Designing an antibody Fv against an acylphosphatase-like domain

The starting design is an antibody Fv that sits mainly against the helices of an acylphosphatase-like domain-containing protein from Bacteroidota. Every pose and binding effect described here comes from computation, and none has been measured.

Target: MTTCSMITFHRATYDDGFGFACMQAAYKLGICGRMDYSPFQGVTILAEGEEDNLSAFIDWIIQHAGYINHFSNQQLNRQPFNYKEFDIYRHTA

Starting design: VH: EVQLVESGGGLVQPGGSLRLSCAASGFTDEFDKDHWVRQAPGKGLEWVARIILFRRFTRYADSVKGRFTISADTSKNTAYLQMNSLRAEDTAVYYCSREDRFGRQYLDVWGQGTLVTVSS VL: DIQMTQSPSSLSASVGDRVTITCRASQDIDDRLAWYQQKPGKAPKLLIYSADSLQSGVPSRFSGSRSGTDFTLTISSLQPEDFATYYCQQYDSFPLTFGQGTKVEIK

In silico complex, binder last:
């Protein structure tokens, strides 16, 4: 069964390749969705996938994000958005 | 290319135990997901258990829950199925298999199978 | 649990025939369906995933299609090596479930 989560946090580091690594972990776990990154707003990830795969993805984020602030994981009680892939969107301001 | 080889099947009395092994060779990944699927003689396929090697997430069919335990030793590229309190209806060829690398639960690599017979 | 109902349970056909096997899901599973071929004494082999996607190395005479909760495996021109039992499998939700199988035999 596909489940959805909104994951939010702020990282001190922007240019260390975390976004690409996160995208690769998502693909390997069958997670679709999007990461929105802003220096001022931090990281927001909308993620959907099979329940156990999604839990593994969230654990991967916690292990690999380094020092992070204001981490939140909210399981959304809704039908999937039906993303077909996992994409990264960078916002400069 | 990944290859899977099962072992540990045999004849056991009801109430007994067996441990099946599934050795993987070739390209492996920490996100690999391994399954056990069984087939009773002359019958169809029945999914039994799944493990995600990263963080050892597990899931079981209701027919085996509480009796079977799936596990893995990633240093040996081997998954295991510990089968306890075996019953006659557990008699089957047990296949290990590999889930699609991109998280869809179809099974693209299969072992040759190992026979488990539970009989008095 | 999602039940997968295959039909027919068996069929007889000649080399060169067009063969169609149907699988019906008990609820909507989107395109999350796979087809397997199994020969006696051998492990199943993946043929089709995502309802209509051909696995690498599988001959193009195999194809899959979907209409709602009805799924079809087609062999356009049956070859001697295609006499086997075929299974569908849904992967929309756990537990993963298989159809009962369709045995394709020589007429």

Numbering runs sequentially along each chain. Binder residues are marked VH or VL, and unmarked residues belong to the target.

In CDR-H1, VH F31 rests against A25, K28, L29 and W60, while VH D29 forms a salt bridge with K28. In CDR-H2, VH F54 lies against D59, W60 and Q63, and VH R50, R55 and R59 pair with nearby acidic side chains. CDR-H3 reaches Y27 and N53, and CDR-L3 meets M1 and E50. Each mutant is compared with the reference, the leading design at that point, which begins as this one.

The first swap is VL R32T in CDR-L1, where the arginine only grazes T2. The modelled interface deteriorates sharply, and the mutant cannot be placed reliably on the target. So faint a contact does not explain the loss, though the arginine may help support the neighbouring loops.

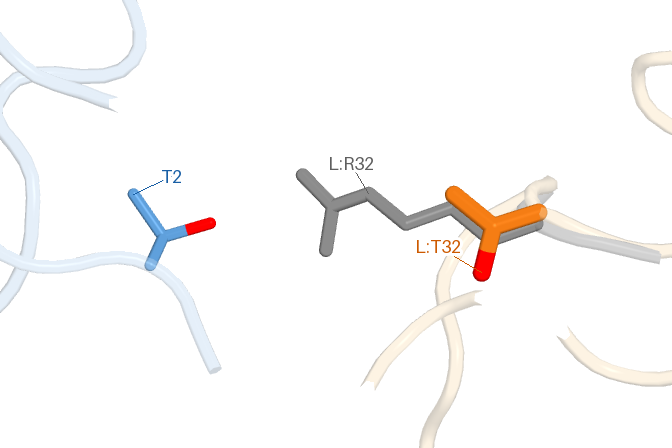
VL R32T near T2, overlaid on the reference pose, with the old side chain gray, the new one orange and the target blue. In every panel, a dashed line is a polar contact in that particular model; some don't hold up in repeat predictions, and the text doesn't count them.

The next mutant combines VH R55N and VH Q105T. VH R55 forms a salt bridge with D59, and VH Q105, in CDR-H3, brushes E50 and N53. The modelled interface improves greatly, and this mutant becomes the reference. VH N55 hydrogen-bonds to D59 and lies against A56, while VH T105 makes no lasting contact. Nearby, VH K33 gains a hydrogen bond to N53, VH F57 shifts from S55 and A56 to D52, and VH R50 loses its bridge to E50. Shorter side chains may let the loops settle differently, but neither swap can be credited separately.

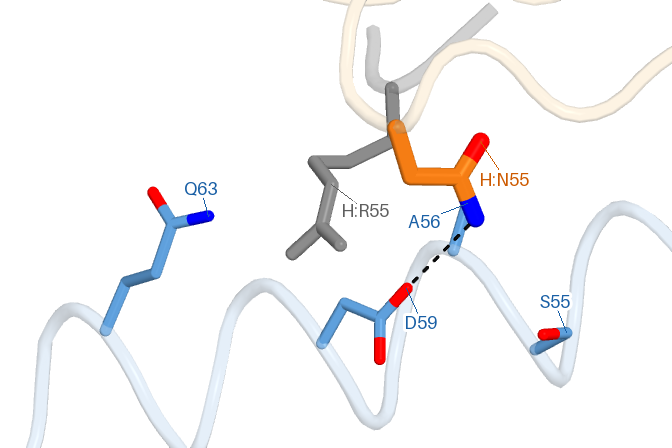
VH R55N with S55, A56, D59 and Q63 of the target.

Now take VH F54V with VH G103D. The phenylalanine covers D59, W60, Q63 and H64, and the CDR-H3 glycine lightly touches K28, L29, G30 and N53. Here the modelled interface deteriorates severely, leaving no trustworthy pose. Valine probably covers too little of the helix, and aspartate may crowd a place where glycine fits. Either could be responsible.

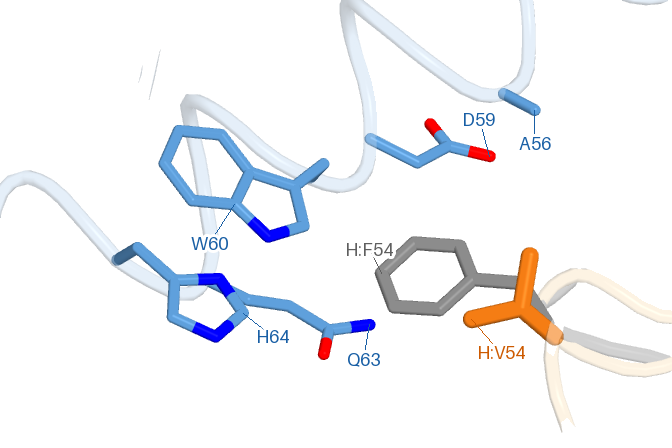
VH F54V overlaid on the reference pose, beside A56, D59, W60, Q63 and H64.

VH K33S and VH F54S together replace the lysine bonded to N53 and that same ring over W60 and its neighbours. The result is a large deterioration of the modelled interface, again without a dependable pose. Serine is probably too short to stand in for either residue, although the pair does not separate their effects.

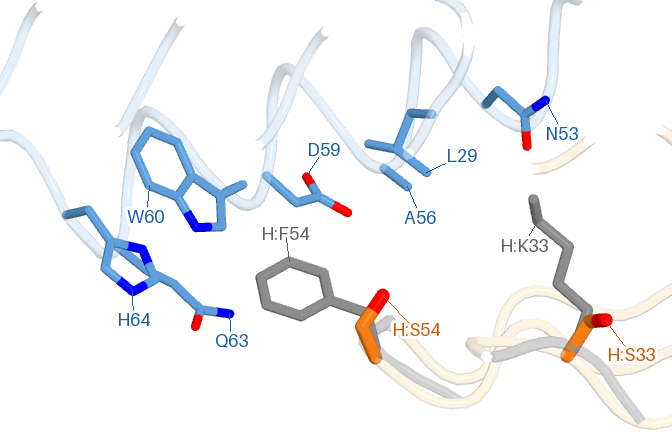
VH F54S and VH K33S overlaid on the reference pose, with L29, N53, A56, D59, W60, Q63 and H64.

VL S93D changes a CDR-L3 serine that has no consistent contact with the target. The modelled interface is essentially unchanged, so the serine stays. The aspartate just reaches M1, apparently too peripheral a contact to matter.

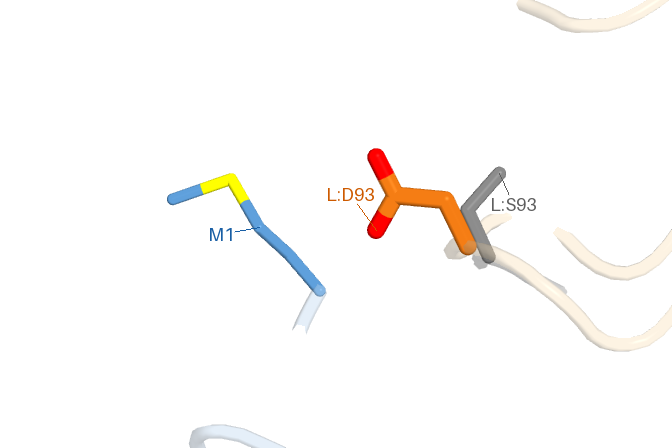
VL S93D and target M1.

Next door, VL D92R reverses the charge of a residue that skims M1. Little changes in the modelled interface, and the reference stands. The arginine brushes M1 and T2, and its tolerance suggests that charge counts for little at this position.

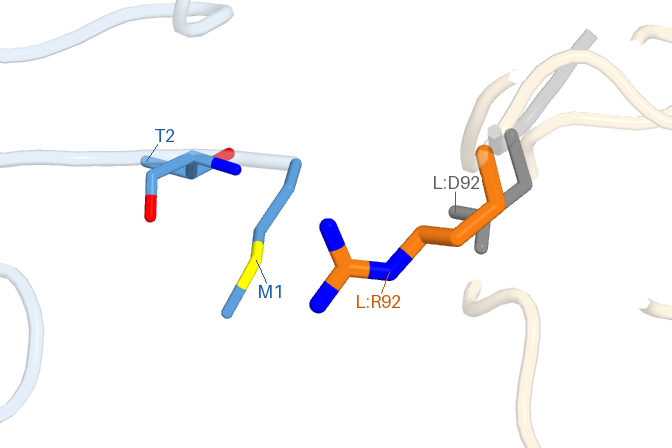
VL D92R with M1 and T2.

VH F31W and VH F102E alter two aromatic contacts, the first with A25, K28, L29 and W60 and the second with Y27. With this pair the modelled interface deteriorates. Tryptophan keeps the same partners, and glutamate still lies against Y27 and adds a hydrogen bond to it, but VH F54 loses Q63. The larger ring may nudge the pose, or the hydrogen bond may not repay the loss of ring-to-ring contact.

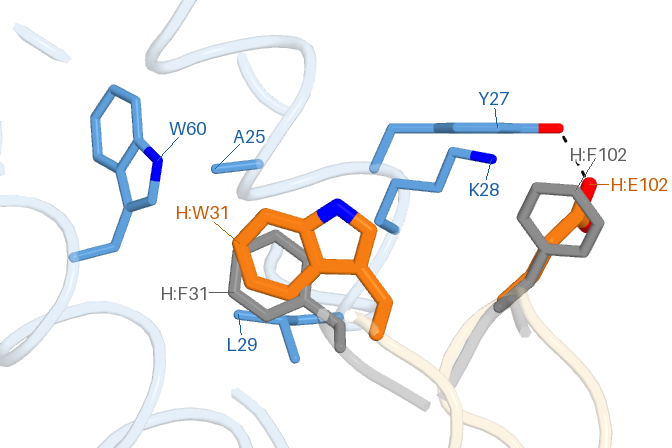
VH F31W and VH F102E with A25, Y27, K28, L29 and W60.

VH F31E, made alone, replaces the ring that lies against A25, K28, L29 and W60. The modelled interface deteriorates drastically, and no convincing pose emerges. Although K28 offers a positive charge, this patch is mostly nonpolar, and burying a carboxylate there is likely to be costly.

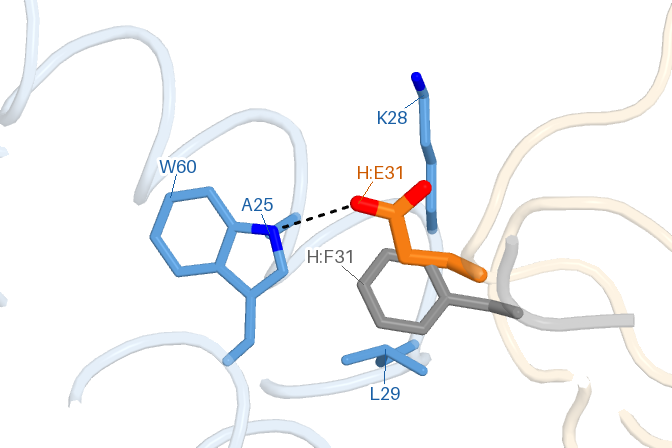
VH F31E with A25, K28, L29 and W60.

In CDR-H3, VH R101W replaces an arginine in marginal contact with K28. The modelled interface deteriorates, and the arginine is retained. Tryptophan touches K28 just as faintly, so the target contacts offer no explanation.

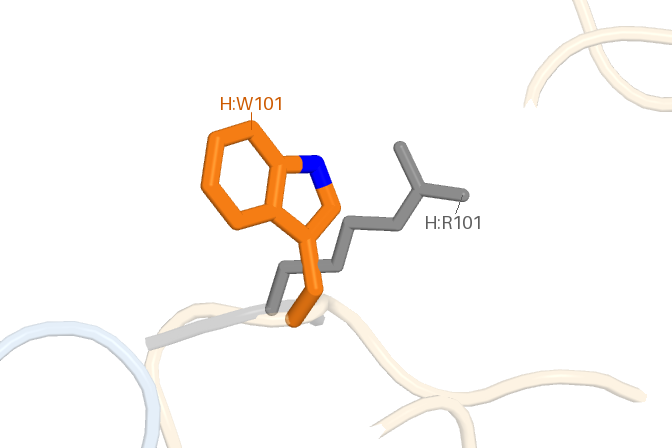
VH R101W, with no target residue close enough to be drawn.

Another mutant pairs VH F31Q, at the patch around L29 and W60, with VL F94Y, whose phenylalanine grazes E50 and D52. A steep deterioration of the modelled interface follows, and the pose becomes uncertain. Together with the glutamate result, this suggests that the patch suits a nonpolar ring better than a polar side chain, though the tyrosine may contribute.

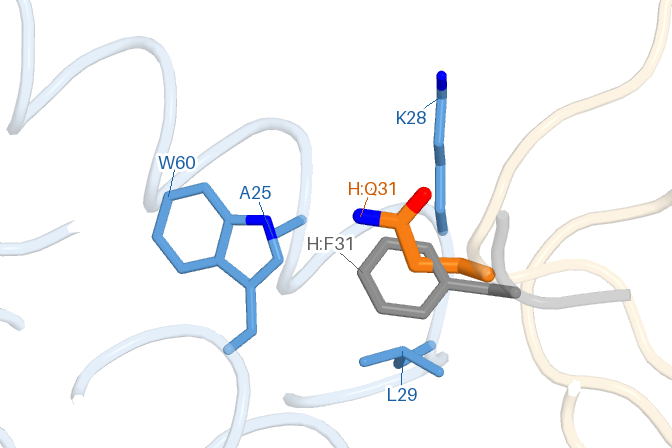
VH F31Q with A25, K28, L29 and W60.

VH K33R and VH N55D change the residues that hydrogen-bond to N53 and D59 respectively, the latter also touching A56. The modelled interface deteriorates. The arginine merely brushes K28, L29 and N53 without making the bond, and the aspartate puts a negative charge close to D59. Both the lost bond and the repulsion are plausible causes.

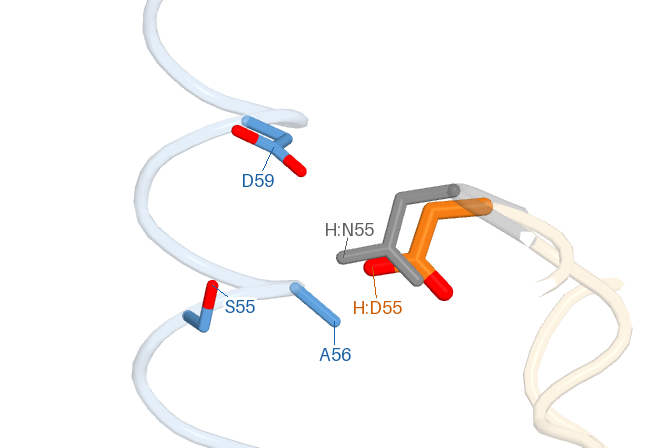
VH N55D with S55, A56 and D59 of the target.

VH I52F enlarges a CDR-H2 side chain that rests against D52. This time the modelled interface improves, and the swap joins the reference. The ring touches L29 and A56 as well as D52. VH F54 gains A56 but loses Q63, VH N55 leaves A56, VH R50 stops resting against D52, and VL R32 gains a hydrogen bond to T2. The phenylalanine probably fills nonpolar space that isoleucine leaves open.

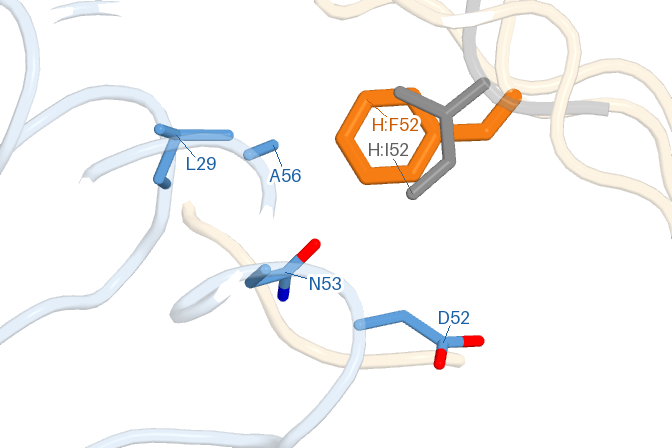
VH I52F with L29, D52, N53 and A56.

VL L96W replaces a CDR-L3 leucine that does not consistently reach the target. The modelled interface holds about level, and leucine is kept. Tryptophan makes no lasting contact either, so its extra bulk seems to go unused.

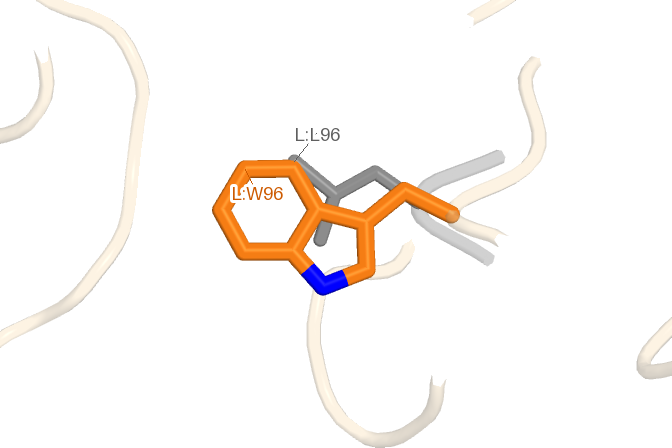
VL L96W, with no target residue near enough to be drawn.

VH K33L, on its own, replaces the lysine that hydrogen-bonds to N53. The modelled interface deteriorates heavily, with no reliable placement on the target. Leucine has no side-chain donor for that bond. The mutants carrying serine or arginine here also fall behind, albeit with second swaps, which suggests that both the reach and the amino tip of lysine matter.

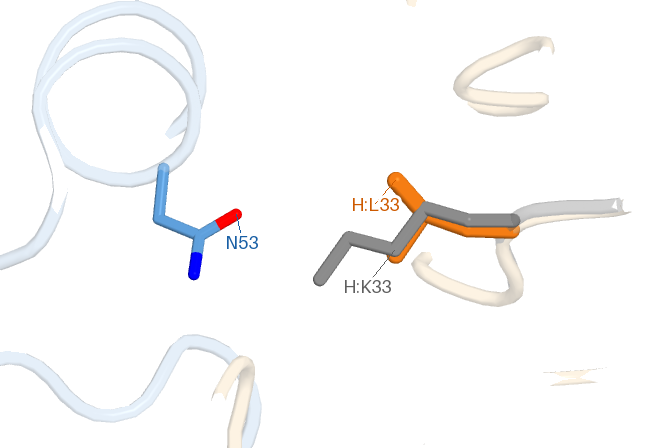
VH K33L and target N53.

VH F57K exchanges a CDR-H2 ring lying against D52 for a flexible, positive side chain. The modelled interface improves, making this the new reference. Lysine keeps the contact and adds a salt bridge with D52. Its hydrocarbon stem can probably do the packing while its tip answers a charge that phenylalanine cannot.

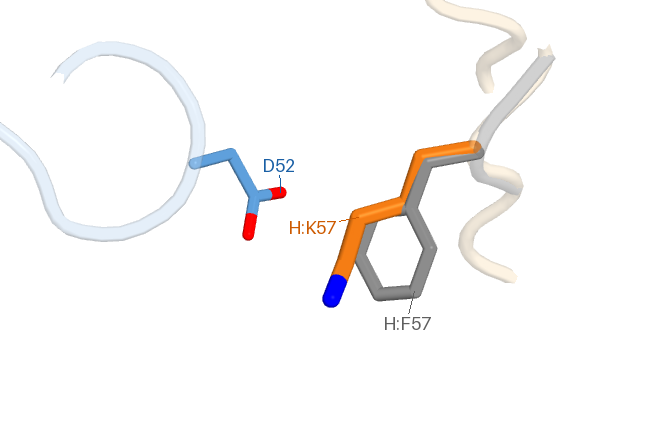
VH F57K and target D52.

VL S93D is now tried in this updated reference, where the serine lightly touches M1. The modelled interface shows no real change, and the swap is not adopted. Aspartate sits more fully against M1, but closer contact with the end of the target chain seems to add little.

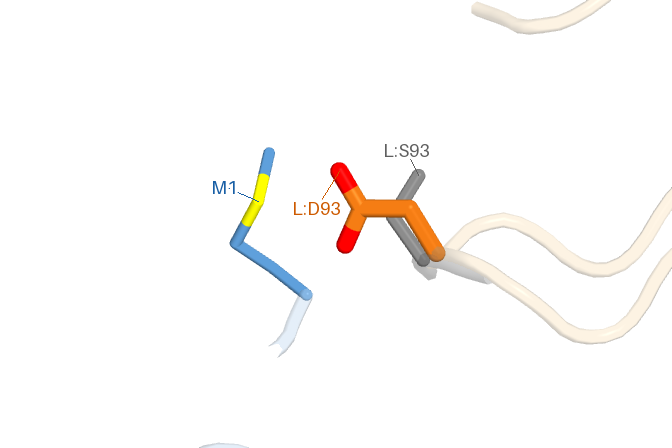
VL S93D beside target M1.

The best design overall carries VH R55N, VH Q105T, VH I52F and VH F57K. Its modelled interface is greatly improved over the start, and the pose is predicted with confidence.

Final design: VH: EVQLVESGGGLVQPGGSLRLSCAASGFTDEFDKDHWVRQAPGKGLEWVARIFLFNRKTRYADSVKGRFTISADTSKNTAYLQMNSLRAEDTAVYYCSREDRFGRTYLDVWGQGTLVTVSS VL: DIQMTQSPSSLSASVGDRVTITCRASQDIDDRLAWYQQKPGKAPKLLIYSADSLQSGVPSRFSGSRSGTDFTLTISSLQPEDFATYYCQQYDSFPLTFGQGTKVEIK

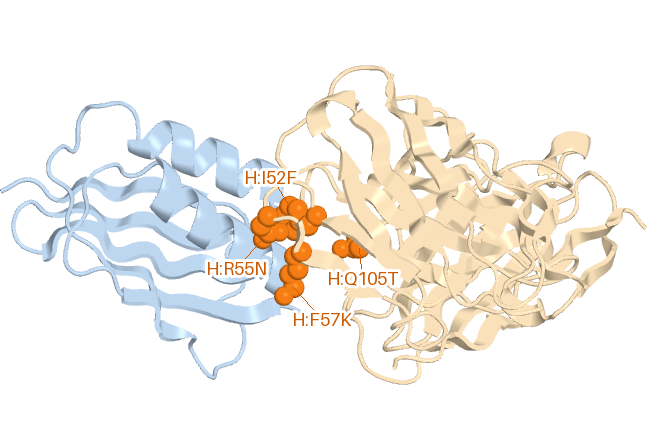
The whole final complex, with the target pale blue, the binder pale orange and the side chains that differ from the start as orange spheres.

For this target, the predictions favor aromatic rings over the nonpolar helical surface: VH F31 against A25, K28, L29 and W60, VH F52 against D52 and A56, and VH F54 against A56, D59 and W60. The evidence is direct for VH F31 and VH F52, whereas VH F54, like VH F102 against Y27, is changed only in pairs.

Around those rings, the predictions favor matched polar partners. D52 takes salt bridges from VH R50, VH K57 and VH R59, and K28 takes one from VH D29. N53 is served by VH K33 and by the backbone of VH G103, which also bonds to the backbone of K28. VH N55 and VH T105 are supported as a pair, though neither is a prominent contact in the final model. VL R32, bonded to T2, and VH R101 are worth keeping, while VL positions 92, 93 and 96 are indifferent to the swaps tried.

The changes to avoid, as predicted, are polar or charged side chains at VH 31 and loss of the lysine at VH 33. On the weaker evidence of paired swaps, also avoid shrinking VH F54, adding a side chain at VH G103, or placing an acid at VH 55 beside D59.